# Substitutions in a minibinder against a Sandaracinomonas limnophila protein

The binder covers a mixed surface on its target, a polyhydroxyalkanoic acid system protein from Sandaracinomonas limnophila. Several helices present nonpolar side chains among charged ones, and a loop leading into a strand offers exposed backbone for hydrogen bonding. The 66-residue minibinder lies across this surface as two helices joined by a loop.

Target sequence, possibly one domain of the protein: MEMKAKEVINYIGELRKKVIEKYSDSEYLIEIEWNGAIQAHSIKFGMDYSTQELEMILPIVWERGAEKAGQKLQILLEQYQKQNGYLKG

Starting binder sequence: MSAEEVQELVMEEMKEERREQRAFLKKVLKEDPDKKLEDEVFDRIDEFQERFHEKMTAAILELAEE

This is the structural model for those sequences.
Amino acid sequence: MEMKAKEVINYIGELRKKVIEKYSDSEYLIEIEWNGAIQAHSIKFGMDYSTQELEMILPIVWERGAEKAGQKLQILLEQYQKQNGYLKG
Amino acid sequence: MSAEEVQELVMEEMKEERREQRAFLKKVLKEDPDKKLEDEVFDRIDEFQERFHEKMTAAILELAEE
């Protein structure tokens, strides 16, 4: 368990350095690039929003984008498990 | 590495991620005092991050077991 956990943690650390999902919301014209830690790496606004608009819109777009990035990360982790299981086995 | 050690590492990463995300959003908004978001918005964002980190911890432990 010690070696496998360390390997998984190192892999996730490498994913943090990469954009794993680019989410573009056509309803609100906001584009967010997500890394492997589900952090917003870049945000582009298609229009100039007021603070009141951002308070309403940003949580919505954030939730949508984070969900998509989370789905992508799950796929990447499943692929990692299959690759390492075959290589060790 | 034990399950407790994995959870501690993920929790430390989560603390840094919250600080980084808040600084990032302030930069994107150009630190305009008139565009200061309500704390509730940041709380909602933090909630999504916490749920993600719980899933990440579980996934790491699952991958470490066979």

All structures and effects on binding are computed, reflecting a prediction model's assessment of the interface rather than a measurement. Substitutions are always in the binder, and each design is compared with the working design, the best one up to that point.

## M56I

M56I is predicted to leave binding about the same. In the second helix, the methionine rests against target I12, whereas isoleucine meets target L73, and binder L63 and A64 lose contacts with target L77 and A5. One nonpolar contact appears to stand in for another. The starting sequence remains the working design.

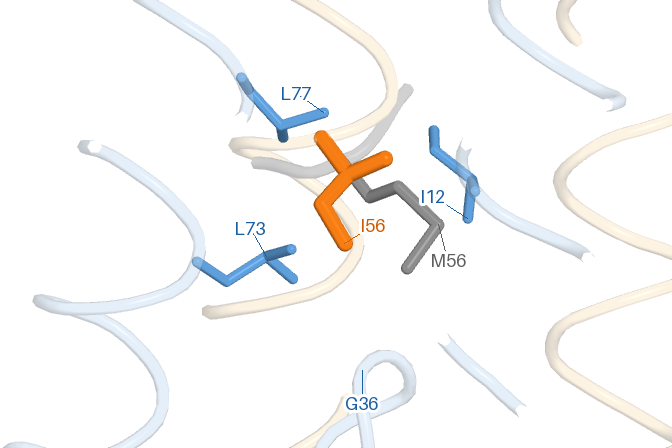
M56I near target I12, L73 and L77, with the old side chain gray, the new one orange and target residues blue. Dashes in these pictures mark polar contacts in a single prediction; the text follows the consensus of the predictions, so the two can differ.

## Q21T/R44E/A64V

Q21T/R44E/A64V is expected to hurt binding and is dropped. Beforehand, binder Q21 hydrogen-bonds to the backbone of target A40, binder R44 lies against target P59, and binder A64 meets target K4 and A5. The variant cannot be placed reliably, so its contacts are unknown and no single substitution can be blamed.

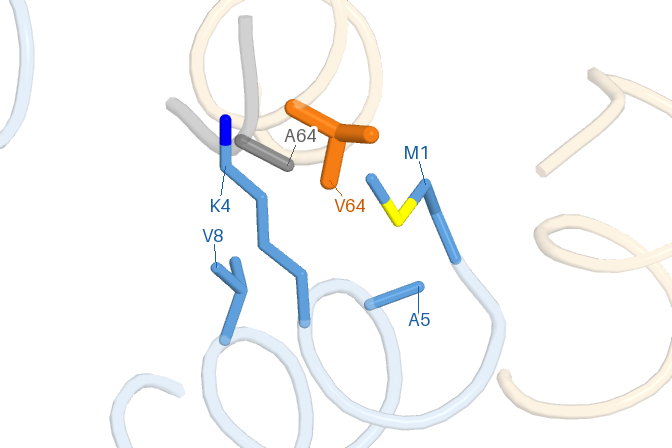
A64V beside target M1, K4, A5 and V8.

## E20T/Q21I/L37R

E20T/Q21I/L37R is predicted to impair binding and is not kept. It removes the glutamate that pairs with target R16 and hydrogen-bonds to target Q39, and replaces the loop leucine lying on target E55. Isoleucine also lacks the amide that binder Q21 offers target A40. Lost polar bonds are a plausible cause, but the new binding mode is uncertain.

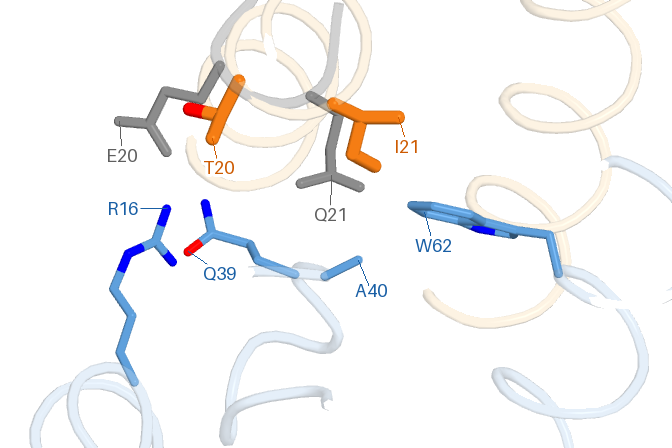
Q21I and E20T with target R16, Q39, A40 and W62.

## F48Y

With F48Y, predicted binding is essentially unchanged. The ring, on the second helix, still lies against target E63, and the tyrosine adds a hydrogen bond to it. That bond may only repay the cost of taking both groups away from water. Phenylalanine stays.

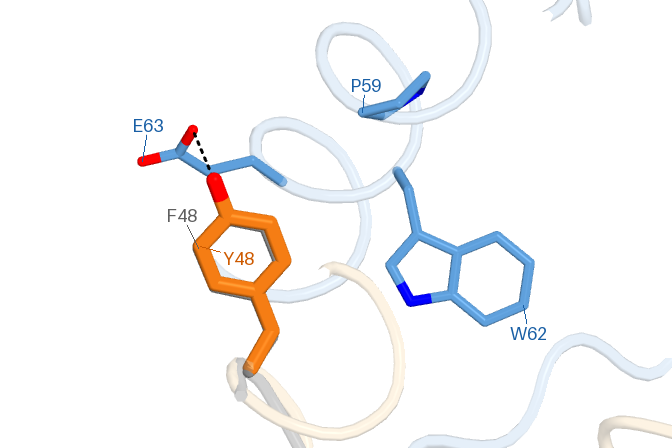
F48Y next to target P59, W62 and E63.

## V6I

V6I is expected neither to help nor to hurt. Early in the first helix, either side chain only grazes target A5 and I9, so the extra carbon adds no firm packing. Elsewhere, binder L63 loses contact with target L77. The working design is unchanged.

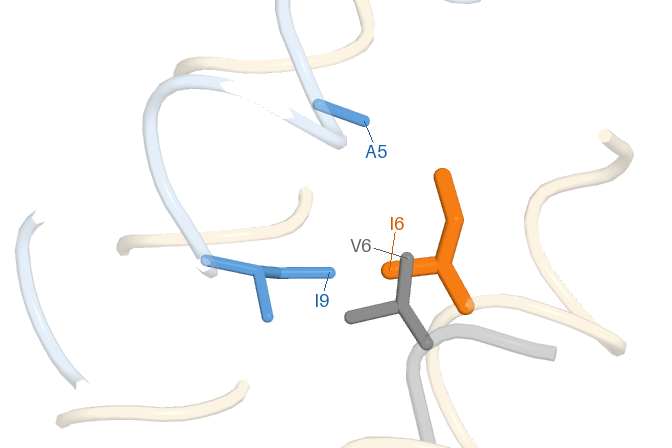
V6I alongside target A5 and I9.

## L29Q

L29Q is predicted to impair binding, and leucine is retained. This residue, late in the first helix, only brushes target L54, and the variant has no dependable placement. So light a contact does not explain the result; leucine may instead support the binder's own fold near the loop.

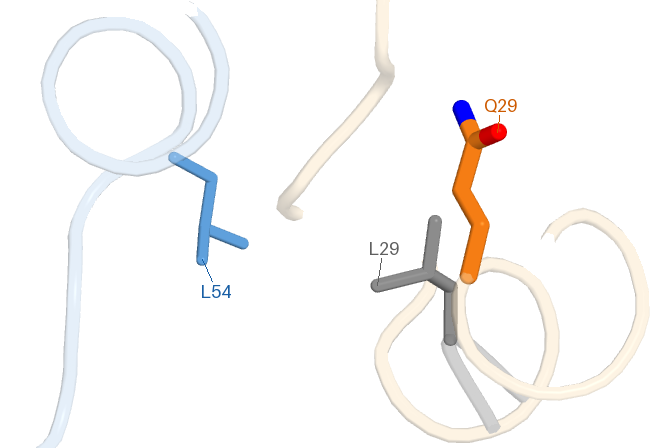
L29Q near target L54.

## A3M/E20L/F24I

Together, A3M/E20L/F24I are expected to hurt binding and are discarded. Binder A3 hardly reaches the target, but binder E20 bonds to target R16 and Q39, and the binder's F24 ring covers target A40 through I43. Leucine cannot make those polar bonds, and isoleucine may cover the strand less well. Both explanations are tentative, since the modelled complex is unreliable.

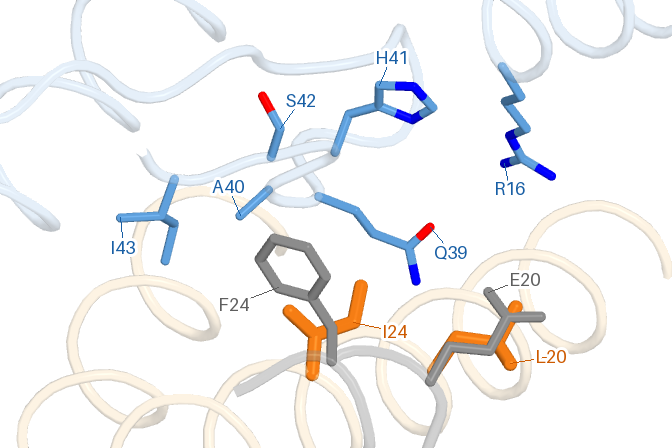
F24I and E20L with target R16 and the stretch from Q39 to I43.

## E17A/D32Y/Q49M

E17A/D32Y/Q49M is predicted to improve binding and becomes the working design. In the second helix, binder Q49 only skims target I38, while methionine settles against target I38, W62 and A66. A flexible nonpolar chain suits this hydrophobic patch.

Binder A17 gives up the glutamate's salt bridge to target R16 but stays against target Q39, now with a hydrogen bond from its own backbone. Position 32 has no stable target contact before or after. Binder L9, M14 and L25 gain packing on target I9, A37 and L58, respectively. The methionine is a plausible contributor, but its effect is not isolated.

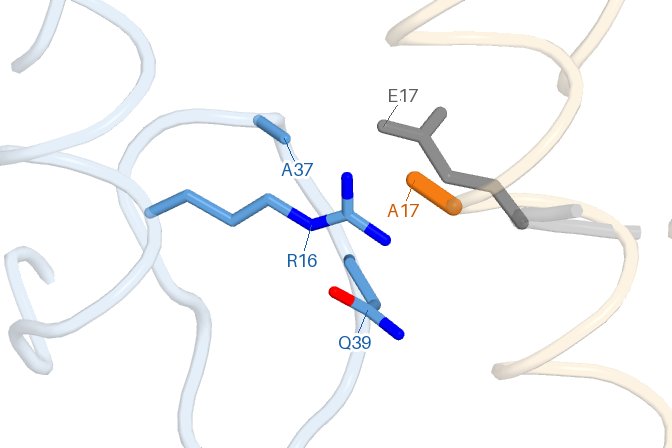
E17A beside target R16, A37 and Q39.

## F52Q

F52Q is expected to help binding and is carried forward. The phenylalanine, on the second helix, lies against target I38, A66, E67 and G70, whereas glutamine makes only glancing contact. The gains appear nearby: binder R44 forms a salt bridge with target E63, binder M49 reaches target W34, and binder H53 hydrogen-bonds to the backbone of target I38. Removing the bulky ring may let the helix seat better, although binder V6, L9 and L63 lose contacts.

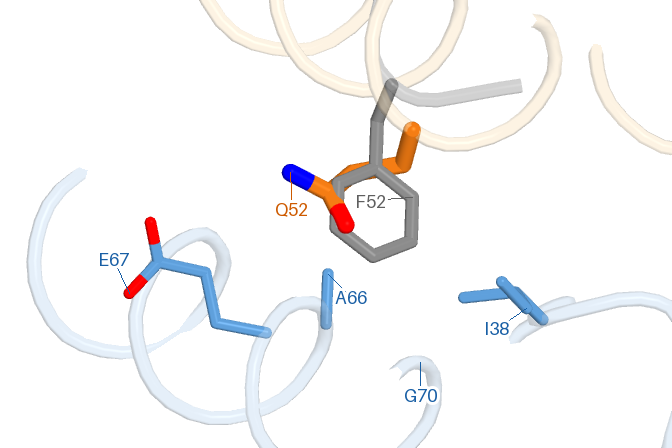
F52Q among target I38, A66, E67 and G70.

## L25Y/V41G/R44M

L25Y/V41G/R44M is predicted to impair binding severely and is rejected. Tyrosine keeps the leucine's contacts with target L58 and W62. Glycine loses the valine's packing on target E55 and P59 and may loosen the second helix. Methionine touches target P59 and W62 but cannot keep the arginine's salt bridge to target E63. These effects cannot be separated.

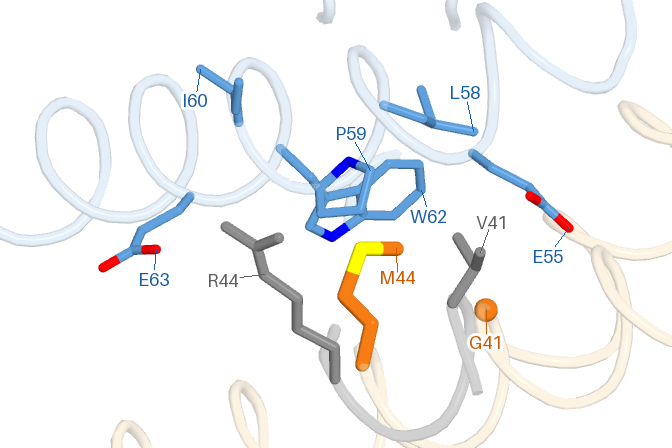
R44M and V41G with target E55, P59, W62 and E63.

## L63I

L63I makes no appreciable difference to predicted binding and is not adopted. Near the end of the second helix, isoleucine keeps the contacts with target V8 and Q81 and adds target L77, while binder K35 leaves target T51. The site appears to accept either nonpolar shape.

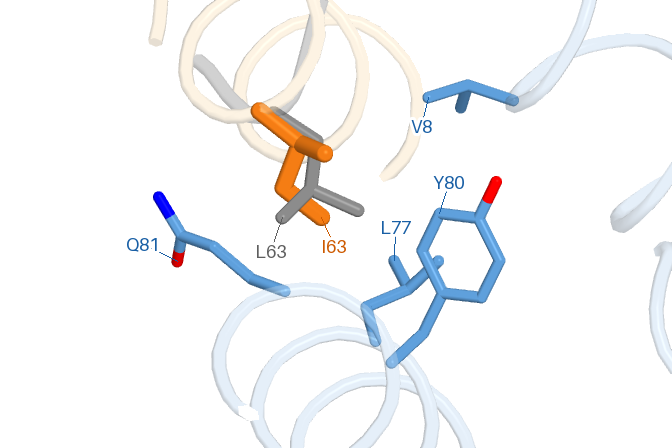
L63I among target V8, L77, Y80 and Q81.

## A59K

Binding is expected to hold steady with A59K. The alanine, on the second helix, scarcely meets target Q74 and L77, while lysine reaches target E78 to form a salt bridge. Binder K35, M56 and L63 lose some packing, which may offset the new pair. Alanine stays in the working design.

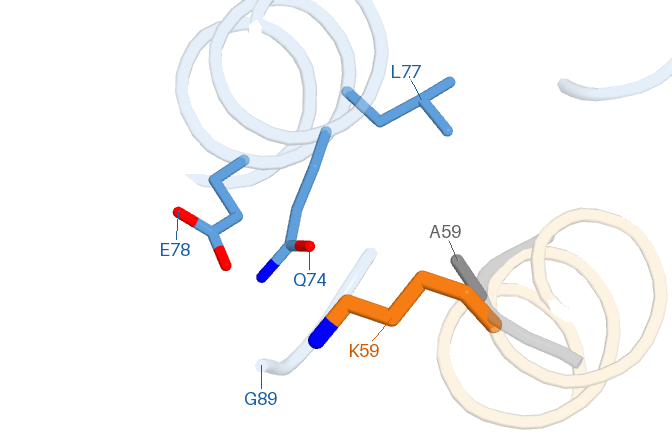
A59K near target Q74, L77 and E78.

## P33Q/L37G/E38D

P33Q/L37G/E38D is predicted to impair binding and is set aside. Binder L37 lies against target T51, L54 and E55, but glycine keeps only a faint contact with the last. Binder E38 meets target E55 through packing and a backbone hydrogen bond, despite their like charges. Neither aspartate there nor glutamine at position 33 holds a lasting contact, suggesting that the loop loses its grip on this target helix.

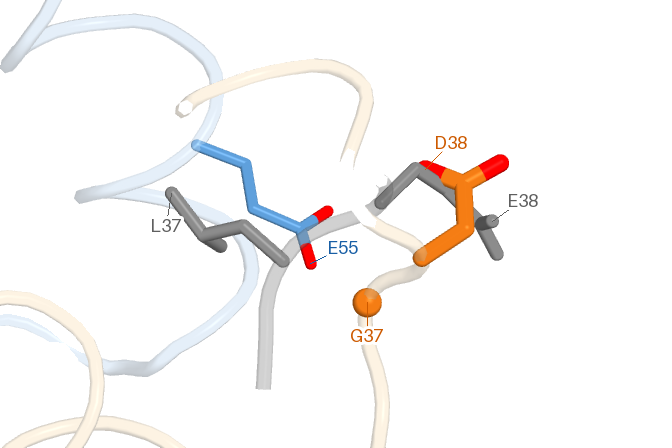
L37G and E38D near target E55, with the old binder laid onto the new pose.

## L29K

L29K is expected to hurt binding, so leucine again remains. Its light contacts with target F45, L54 and L58 disappear, and binder Q21 and L25 lose packing on target W62 and L58, respectively. As glutamine is also unfavorable, a nonpolar residue here probably helps position the first helix.

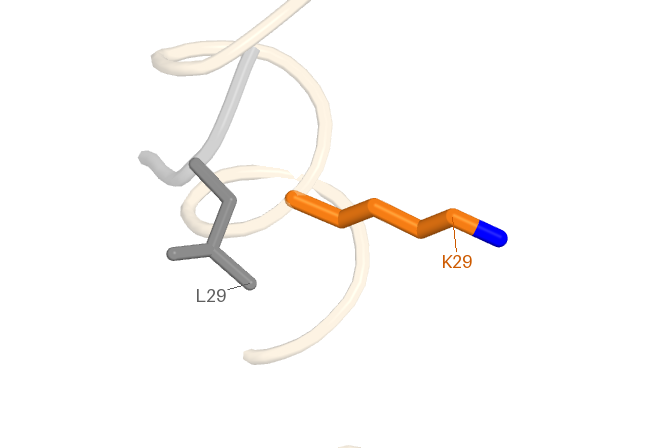
L29K with the old binder laid onto the new pose and no target residue close enough to draw.

## P33L

P33L is predicted to improve binding and joins the working design. At the end of the first helix, proline only grazes target D48, whereas leucine rests on target F45. Binder Y32 gives up its own contact with that ring, and binder F24 leaves target A40. Leucine may be the better cover for the aromatic side chain, and replacing proline may also relax the backbone.

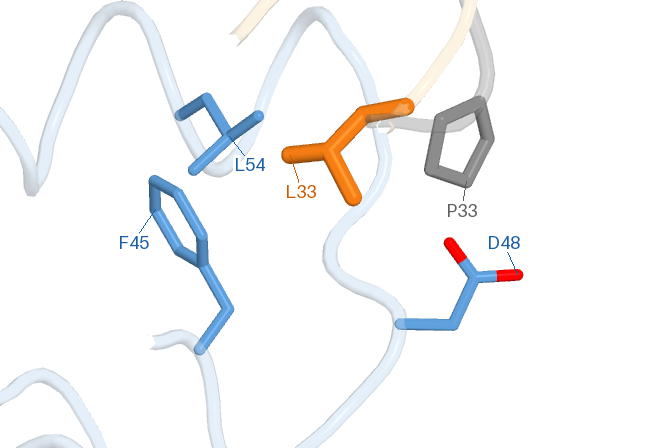
P33L beside target F45, D48 and L54.

## L33A/M56I/E66A

For L33A/M56I/E66A, the prediction is greatly impaired binding, and the design is dropped. Alanine at position 33 cannot reach target F45, although binder Y32 returns to it. Isoleucine keeps target I38 and L73 but loses target A37, and binder H53 loses its bond to the backbone of target I38. Terminal position 66 is peripheral either way. M56I alone is neutral in the starting sequence, but its surroundings have since changed, so the loss cannot be assigned to L33A alone.

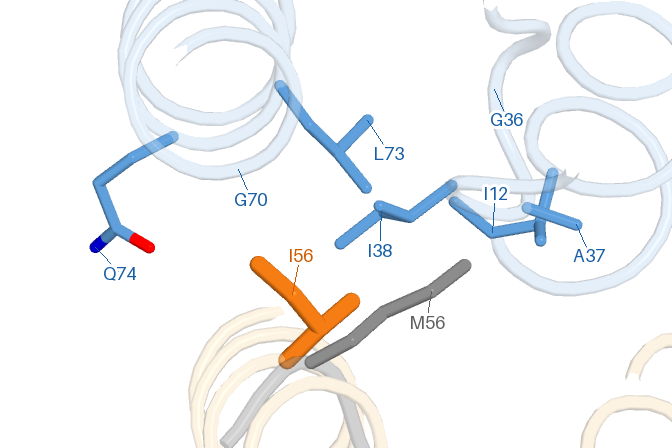
M56I with target I12, A37, I38 and L73.

## F24W/A59K/L63I

F24W/A59K/L63I leaves expected binding about where it is. Tryptophan keeps the contacts with target H41, S42 and I43 and adds target A40 and W62. Lysine again pairs with target E78, and isoleucine retains the leucine's partners except target Y80. Binder Q21 and V28 lose packing on target Q39 and I43, respectively, perhaps cancelling the gains. None of these substitutions is carried forward.

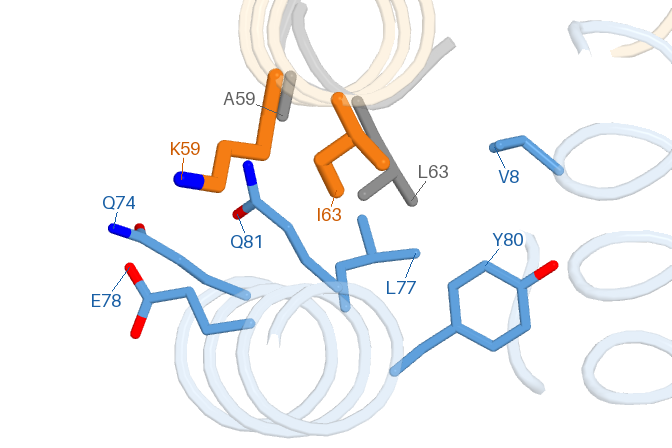
L63I and A59K near target V8, L77, E78, Y80 and Q81.

## Q21T

On its own, Q21T is expected to hurt binding badly, and glutamine is kept. From the first helix, it fits against target Q39, A40 and W62 and hydrogen-bonds to the A40 backbone. Threonine is shorter, branches near the backbone and probably cannot span that gap. The variant yields no trustworthy arrangement in which to check this.

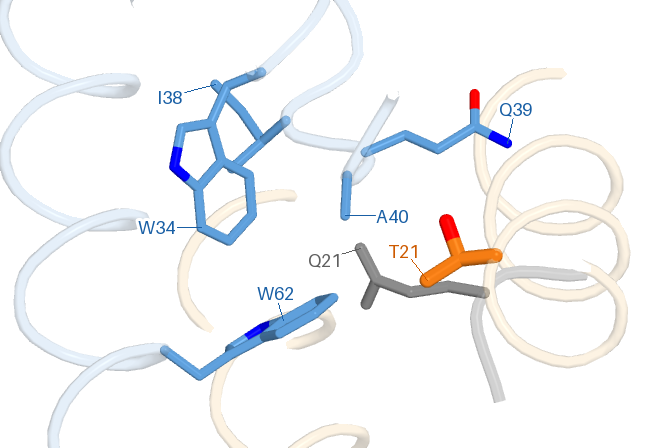
Q21T among target W34, I38, Q39, A40 and W62.

## M1L/Q21Y/L25V

M1L/Q21Y/L25V is predicted to impair binding sharply and is not retained. In the working design, binder M1 touches target A5, binder Q21 bonds to target A40, and binder L25 covers target L58 and W62. Tyrosine may be too bulky for the glutamine's site and valine too short for the leucine's, but the variant's position on the target is unresolved.

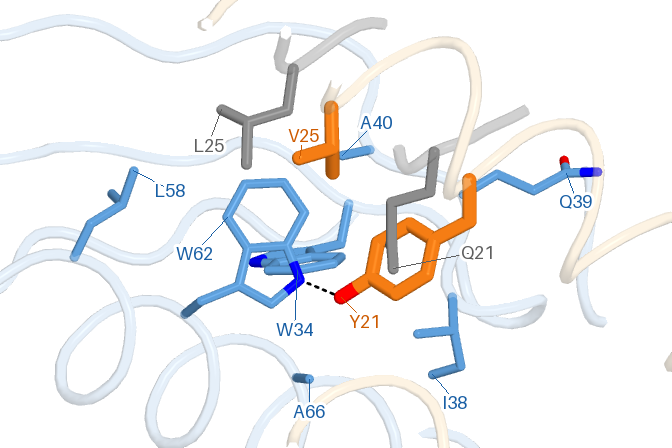
Q21Y and L25V with target Q39, A40, L58 and W62.

## The design carrying E17A/D32Y/P33L/Q49M/F52Q

The best design overall combines E17A/D32Y/Q49M with F52Q and P33L. It is predicted to bind far better than the starting design, and its interface is modelled with confidence.

Final binder sequence: MSAEEVQELVMEEMKEARREQRAFLKKVLKEYLDKKLEDEVFDRIDEFMERQHEKMTAAILELAEE

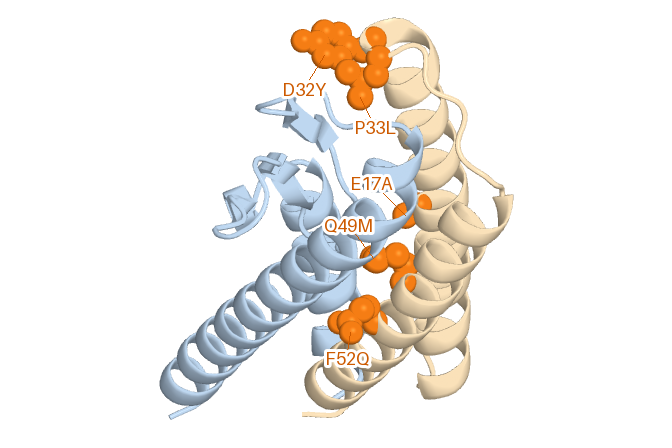
The final complex, with the target pale blue, the binder pale orange and side chains that differ from the start as orange spheres.

## What this target wants from a binder

The predictions favor a binder that hydrogen-bonds to the backbone of the target loop from A37 to A40 and covers the nonpolar surface around target W62. Glutamine at binder position 21 does both, and every design that replaces it fares worse. Binder E20 and H53 add polar bonds to the same loop, while binder L25, I45 and M49 supply nonpolar packing on the tryptophan.

Along the target strand, the favored designs have an aromatic residue at binder position 24 and leucine at 33, against target F45. They keep binder L37, E38 and V41 against target E55, and binder R44 paired with target E63. Glutamine is preferred to phenylalanine at binder position 52, and position 63 accepts leucine or isoleucine.

The predictions argue against polar replacements for binder L29, however light its target contact, and against combinations that cut packing residues down to glycine or alanine. An added hydrogen bond or salt bridge, as at binder positions 48 and 59, is not by itself enough to improve predicted binding.